Designing a minibinder against a Rothia DUF86 domain-containing protein

The target was a DUF86 domain-containing protein from Rothia, with this sequence: MSRPIELRLMDIQEAIDSCFRYQKYLEVSDTQEMALDAILRNLAIIGEAVNHLPKALKDQAPEVEWRAIVGLRNFLVHQYFSVSAEEIQDILNEDLKSLRATVENFINIGGRVEPDGARFLRELSMQEDITHDDENLSLDKPAE

The starting design was a 64-residue minibinder: SELRERFKEAAFEIALPIMDEQLPLIREIERGGLDEERRRRVRELAEKMRALRRAYDAFMEANP

Folding the sequences together gives this model.
Amino acid sequence: MSRPIELRLMDIQEAIDSCFRYQKYLEVSDTQEMALDAILRNLAIIGEAVNHLPKALKDQAPEVEWRAIVGLRNFLVHQYFSVSAEEIQDILNEDLKSLRATVENFINIGGRVEPDGARFLRELSMQEDITHDDENLSLDKPAE
Amino acid sequence: SELRERFKEAAFEIALPIMDEQLPLIREIERGGLDEERRRRVRELAEKMRALRRAYDAFMEANP
């Protein structure tokens, strides 16, 4: 069975927080390599986890560039060894800030309105059919 | 080329578990300061990533 949506949202939040925590070390030559690796891994985690979020949940926040975020893993598959710290700064500053605000909002809904909020998030998760979500990491997988 | 793209995918899949082990170690160093065993492991994992980078670069150079 799939990981509960609340846990996926928390995974995304922690990965986003880690990206911003390490962002300042990209400007320091002694720490840049390790910070870049850490940020790139967290970006892949974000892309993978967002891909598993139900479409109905993502439709609640259409201002977020969901396709770009889901595409982060595929971007990294092809660019990991060639991406620059400057390009990574752009991703953090342009794509992740709105995602962070939206994920925080989704988590607060689930936590504040415990019976209805938690049920709502679970119901959105169940609207996604059981097609193996891990297979959606490949953009070439056939539709259901 | 499809061969180059498949190699990029394979290299990334090799990198993922290395990065997965790096992340919690880096977080522990930030929290608790200098643990020699953990710092040694982080350096060891960083060397694995550099070796993967060298293999990646060699493959791409040989398969333009």

All structures and binding outcomes described here were computed predictions, not measurements.

The first round changed D to H at position 20 and E to L at position 30, both in the binder's first helix. Engineered into the starting design, these mutations were predicted to loosen binding greatly. D20 had formed a salt bridge with target R41, and E30 had rested against target Y22. The variant could not be placed reliably on the target, so its contacts were unknown, but losing an acid opposite an arginine was a plausible cost.

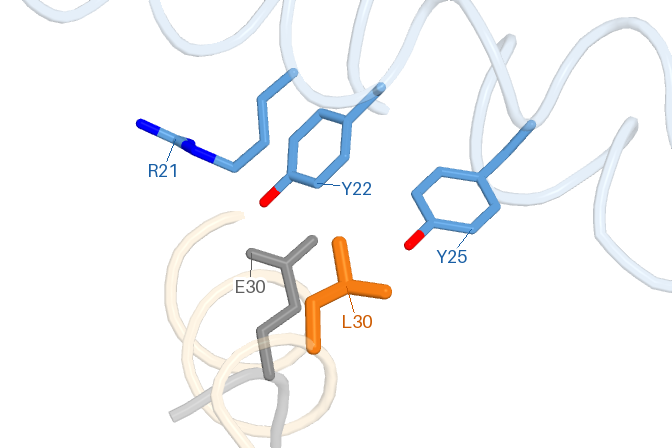
E to L at position 30 near target R21, Y22 and Y25, with the variant laid onto the earlier pose (old side chain gray, new one orange, target residues blue). Dashes in these pictures mark polar contacts in a single prediction; the text goes by what most predictions agree on, which may be fewer bonds.

The next round changed F to Y at position 12, in the first helix, and V to L at position 42, in the second. With both in place, predicted binding was stronger, and this became the running best. Y12 kept the phenylalanine's contacts with target L76, V77 and Y80, while L42, like the valine, touched target M34. An added hydroxyl or a longer side chain may have improved the fit, but the unchanged partners did not say which.

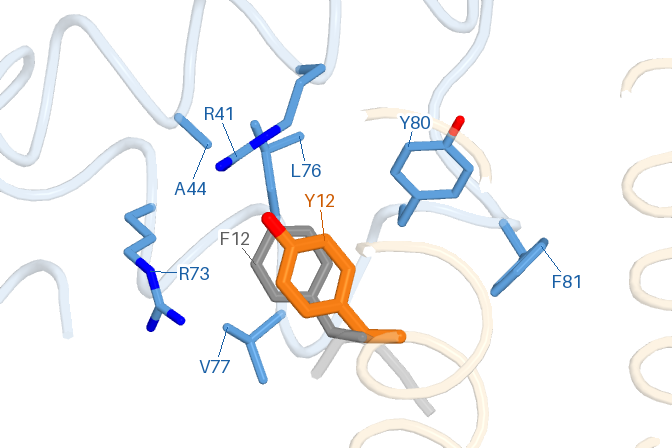
F to Y at position 12, with target residues including L76, V77 and Y80.

Introduced into the running best, F to V at position 7 and L to V at position 42 produced a predicted loss in binding. Position 7 had no lasting contact with the target in either form, position 42 stayed against target M34, and binder R53 even gained a salt bridge with target D37. The contacts did not explain the loss, though the smaller residue at 7 might have weakened the binder's own core.

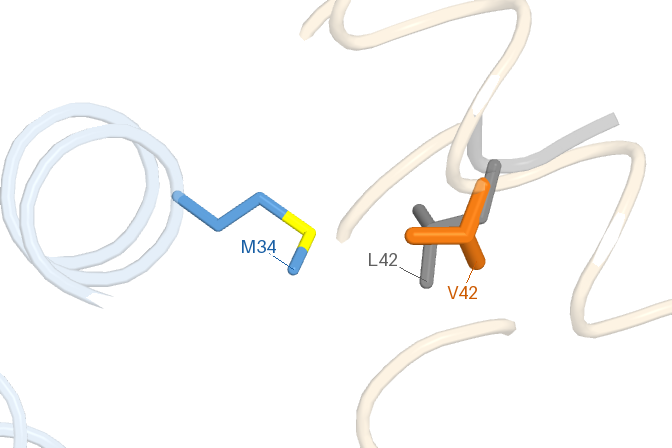
L to V at position 42, beside target M34.

After M to F at position 19 and Y to F at position 56, the binder was predicted to hold on far more loosely than the running best. F19 kept the methionine's contacts with target R41 and Y80 and added D37, while position 56, in the second helix, stayed on target F81. Binder Y12, however, lost target L76. A rigid ring replacing flexible methionine may have shifted the first helix, although the missing hydroxyl at 56 could also have mattered.

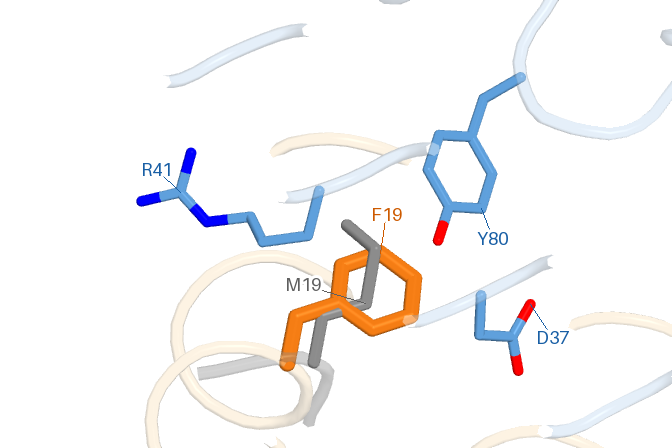
M to F at position 19, with target D37, R41 and Y80.

Engineered into the running best, Q to E at position 22 and E to K at position 30 greatly loosened predicted binding. Q22 had only grazed target D37, whereas E30 had lain against target R21 and Y22 and formed a salt bridge with R21. The variant's placement was too uncertain to show contacts. Lysine would have turned that attraction into repulsion, a likely contributor.

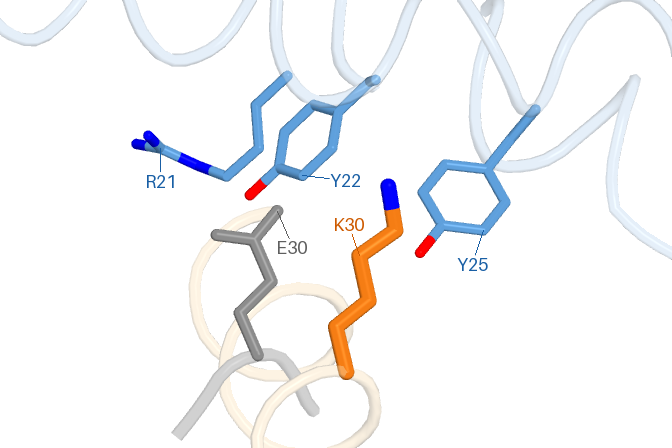
E to K at position 30 near target R21, Y22 and Y25, with the variant laid onto the earlier pose.

With K to Y at position 8 and R to V at position 27, both in the first helix, predicted binding was much weaker than for the running best. Y8 added target V77 to the lysine's contact with H78. V27 touched target Y22 and removed a positive charge near target R21. These looked like local gains, but binder E9 lost target V77 and H78, and binder Y12 lost target L76. The bulky tyrosine may have displaced its neighbors.

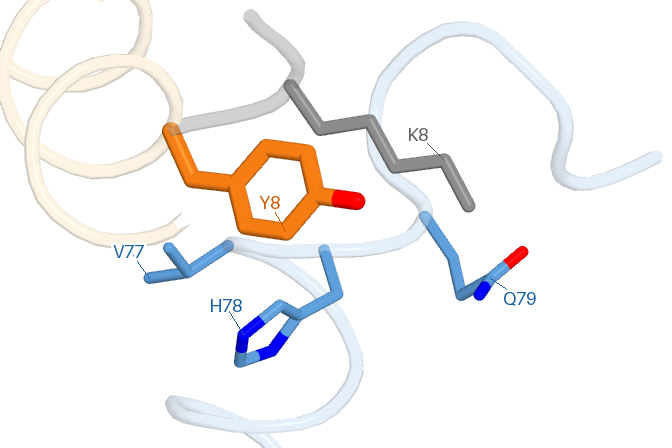
K to Y at position 8, with target V77, H78 and Q79.

Introduced into the second helix of the running best, L to W at position 42 and R to E at position 50 produced a large predicted loss. Tryptophan still touched target M34 and found no new partner. R50 had formed a salt bridge with target E33, and E50 put a negative charge beside that acid instead. Repulsion was the simplest explanation, though the tryptophan's bulk could have contributed.

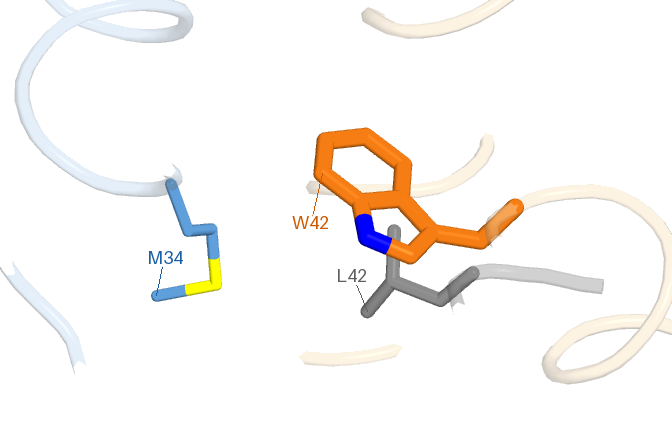
L to W at position 42, beside target M34.

After L to W at position 23 and R to E at position 27, the modelled hold on the target was far looser than that of the running best. L23 had nestled against target A38 and R41, and R27 had sat near the like charge of target R21. No dependable arrangement of the complex emerged. Since an acid should in principle suit a nearby arginine, crowding by tryptophan seemed the likelier cause.

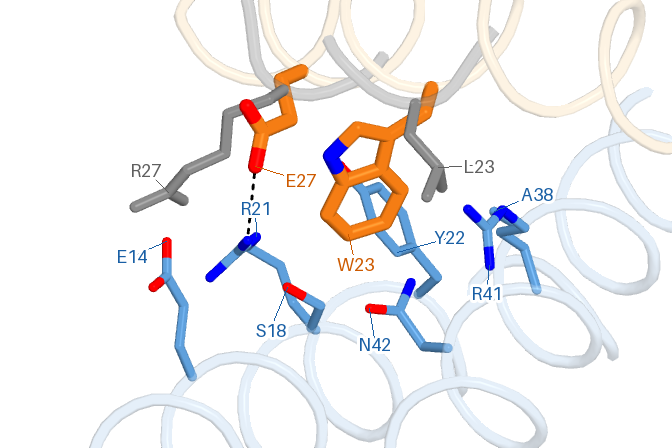
L to W at position 23 and R to E at position 27, with target residues including R21, Y22, A38 and R41.

Engineered into the running best, Q to H at position 22 and E to L at position 30 were predicted to loosen binding sharply. Q22 had brushed target D37, and leucine could not replace the salt bridge from E30 to target R21. The new contacts could not be read reliably. Each replacement of E30 had now accompanied an uncertain complex, which suggested that the acid mattered, although it was never changed alone.

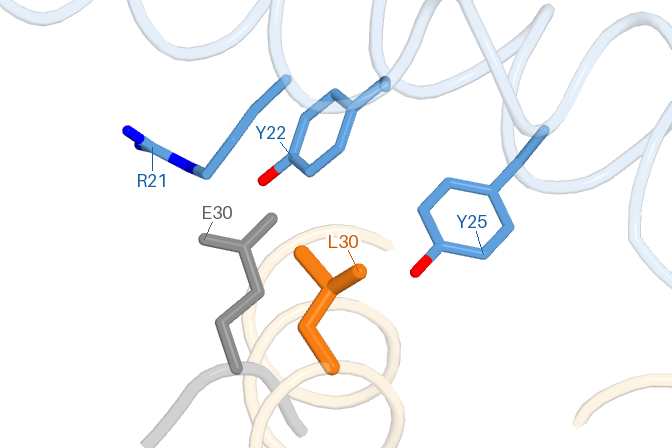
E to L at position 30, with target R21, Y22 and Y25.

With A to V at position 11 and Y to I at position 12, predicted binding was far weaker than for the running best. Position 11 touched target F81 either way. I12 kept only target V77, giving up L76 and Y80, and binder E9 lost target V77 and H78. A new hydrogen bond from binder Q22 to target D37 did not compensate. Isoleucine was probably too short to span the patch that an aromatic ring had covered.

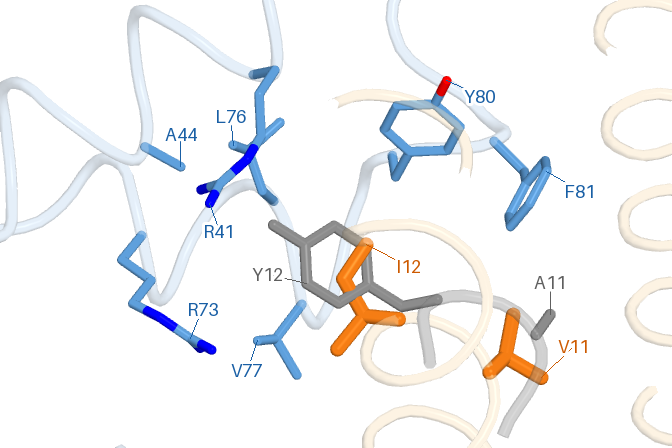
Y to I at position 12 and A to V at position 11, with target residues including L76, V77, Y80 and F81.

Introduced into the running best, Q to E at position 22 and M to F at position 49 produced a large drop in predicted binding. Q22 had been at the edge of target D37, and M49, in the second helix, had lain against target D37 and Y80. Where the variant would sit was unclear. As at position 19, a stiff ring may have fitted poorly where methionine could bend.

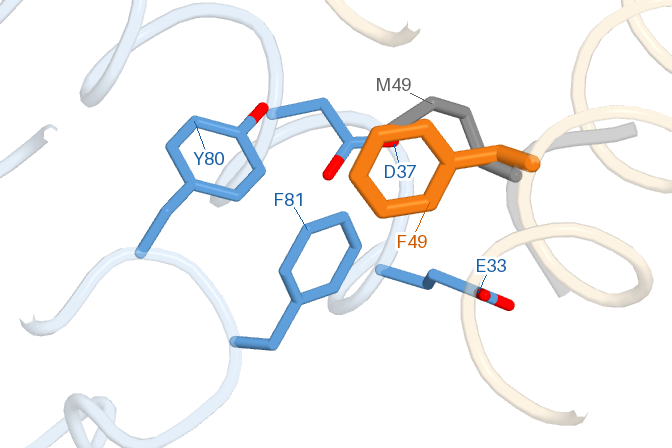
M to F at position 49, with target E33, D37, Y80 and F81.

After Y to R at position 12 and L to G at position 16, the binder was expected to hold on much more loosely than the running best. Y12 had covered target L76, V77 and Y80, and L16 had leaned on target R41. The prediction settled on no trustworthy complex. Arginine would have brought charge to a largely nonpolar patch, while glycine removed a side chain and tends to destabilize helices.

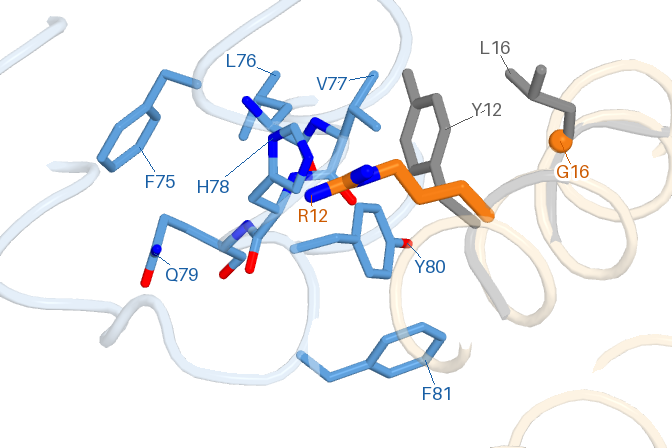
Y to R at position 12 and L to G at position 16 near target L76, V77 and Y80, with the variant laid onto the earlier pose.

Engineered into the second helix, L to V at position 42 and A to V at position 46 greatly tightened predicted binding, giving a new running best. V42 stayed on target M34. A46 had hardly reached M34, whereas V46 rested against target E33. Binder Q22 and L25 gained contact with target M34, and binder I26 with target Y25, although binder E30 and R50 lost some close contact with target R21 and E33, respectively. Valine at 42 had also appeared in a weaker variant, so the gain probably came from V46 or from the pair seating the helices better around M34.

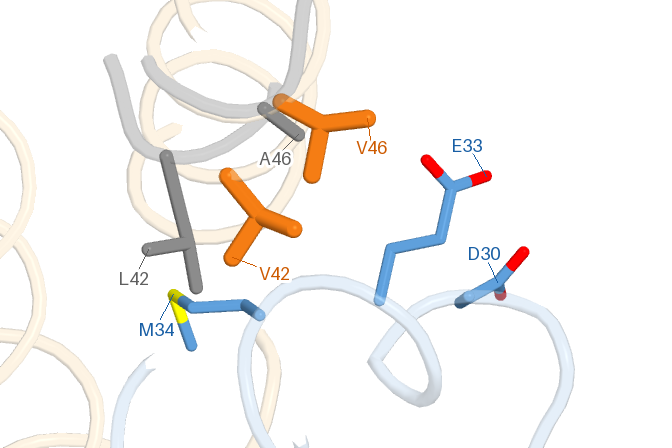
L to V at position 42 and A to V at position 46 near target D30, E33 and M34, with the old binder laid onto the new pose.

With Q to E at position 22 and R to K at position 53, predicted binding was weaker than for the new running best. Q22 had touched target M34 and D37, but E22 kept only D37, now as a like charge. K53, in the second helix, stayed on target F81. Binder L25 lost target M34, and binder I26 lost target Y25 and A35, while binder E30 regained close contact with target R21. The looser fit around M34 may have explained the loss, but it could not be assigned to either mutation.

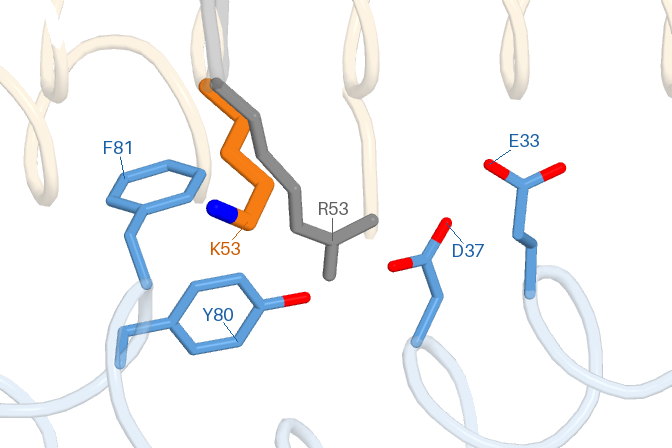
R to K at position 53, with target E33, D37, Y80 and F81.

Introduced into the running best, A to F at position 11 and V to N at position 46 produced a large predicted loss. F11 touched only target F81, as alanine had. N46 gave up the valine's firm contact with target E33 and merely skimmed D30, E33 and M34. Binder I26 lost target A35, and binder E30 lost target Y25. Polar asparagine probably filled this site less well, though the large ring at 11 may have shared the blame.

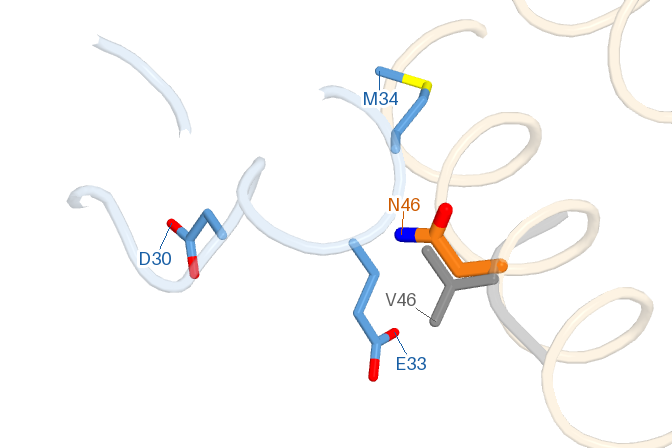
V to N at position 46, with target D30, E33 and M34.

After Q to E at position 22 and P to A at position 24, the binder was predicted to hold on more tightly, and both mutations were kept. E22 retained target M34 and D37 despite sharing the latter's charge, and position 24 made no lasting target contact in either form. Binder L23 gained target Y22, and binder I29 and V46 gained target M34. Proline disrupts a helix's backbone hydrogen bonds, so alanine may have let the first helix settle better. E22 had appeared in several weaker variants, making A24 the likelier source of the gain, though it was not tested alone.

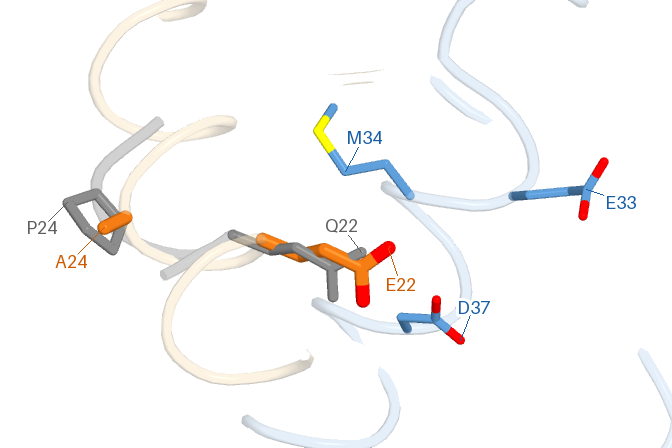
Q to E at position 22 and P to A at position 24, with target E33, M34 and D37.

That variant was the best overall, with a confidently modelled interface and far stronger predicted binding than the start. It carried Y12, E22, A24 and V46, with position 42 back at its original valine: SELRERFKEAAYEIALPIMDEELALIREIERGGLDEERRRRVRELVEKMRALRRAYDAFMEANP

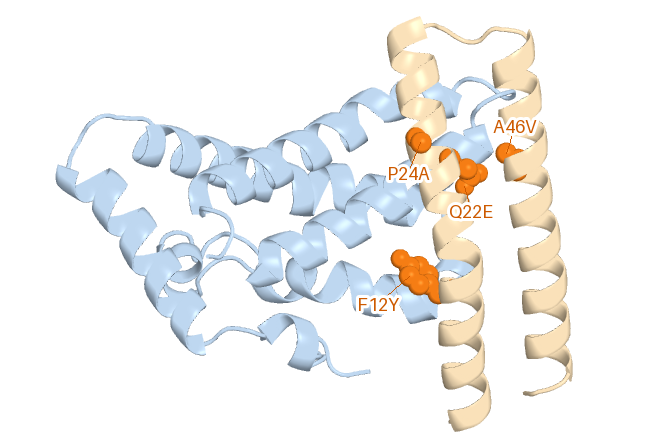
The final complex, with the target pale blue, the binder pale orange and side chains that differ from the start as orange spheres.

The predictions favored a binder that covered two largely nonpolar patches. At one, an aromatic residue at binder position 12 spanned target L76, V77 and Y80, flexible methionines at 19 and 49 met Y80, and L52, R53 and Y56 gathered around target F81. At the other, binder L25, I26, I29, V42 and V46 surrounded target M34, with L23 and I26 reaching target Y22 and A38. Modest aliphatic side chains suited this region, as apparently did a nonproline residue at 24.

The favored designs also kept complementary charges, with acids at binder positions 20 and 30 facing target R41 and R21, and arginine at 50 facing target E33. The predictions argued against removing or reversing those charges, losing the ring at 12, placing glycine at 16 or asparagine at 46, and putting bulky aromatics at 8, 11, 19, 23, 42 or 49. Because the mutations came in pairs, each of these preferences remained an inference.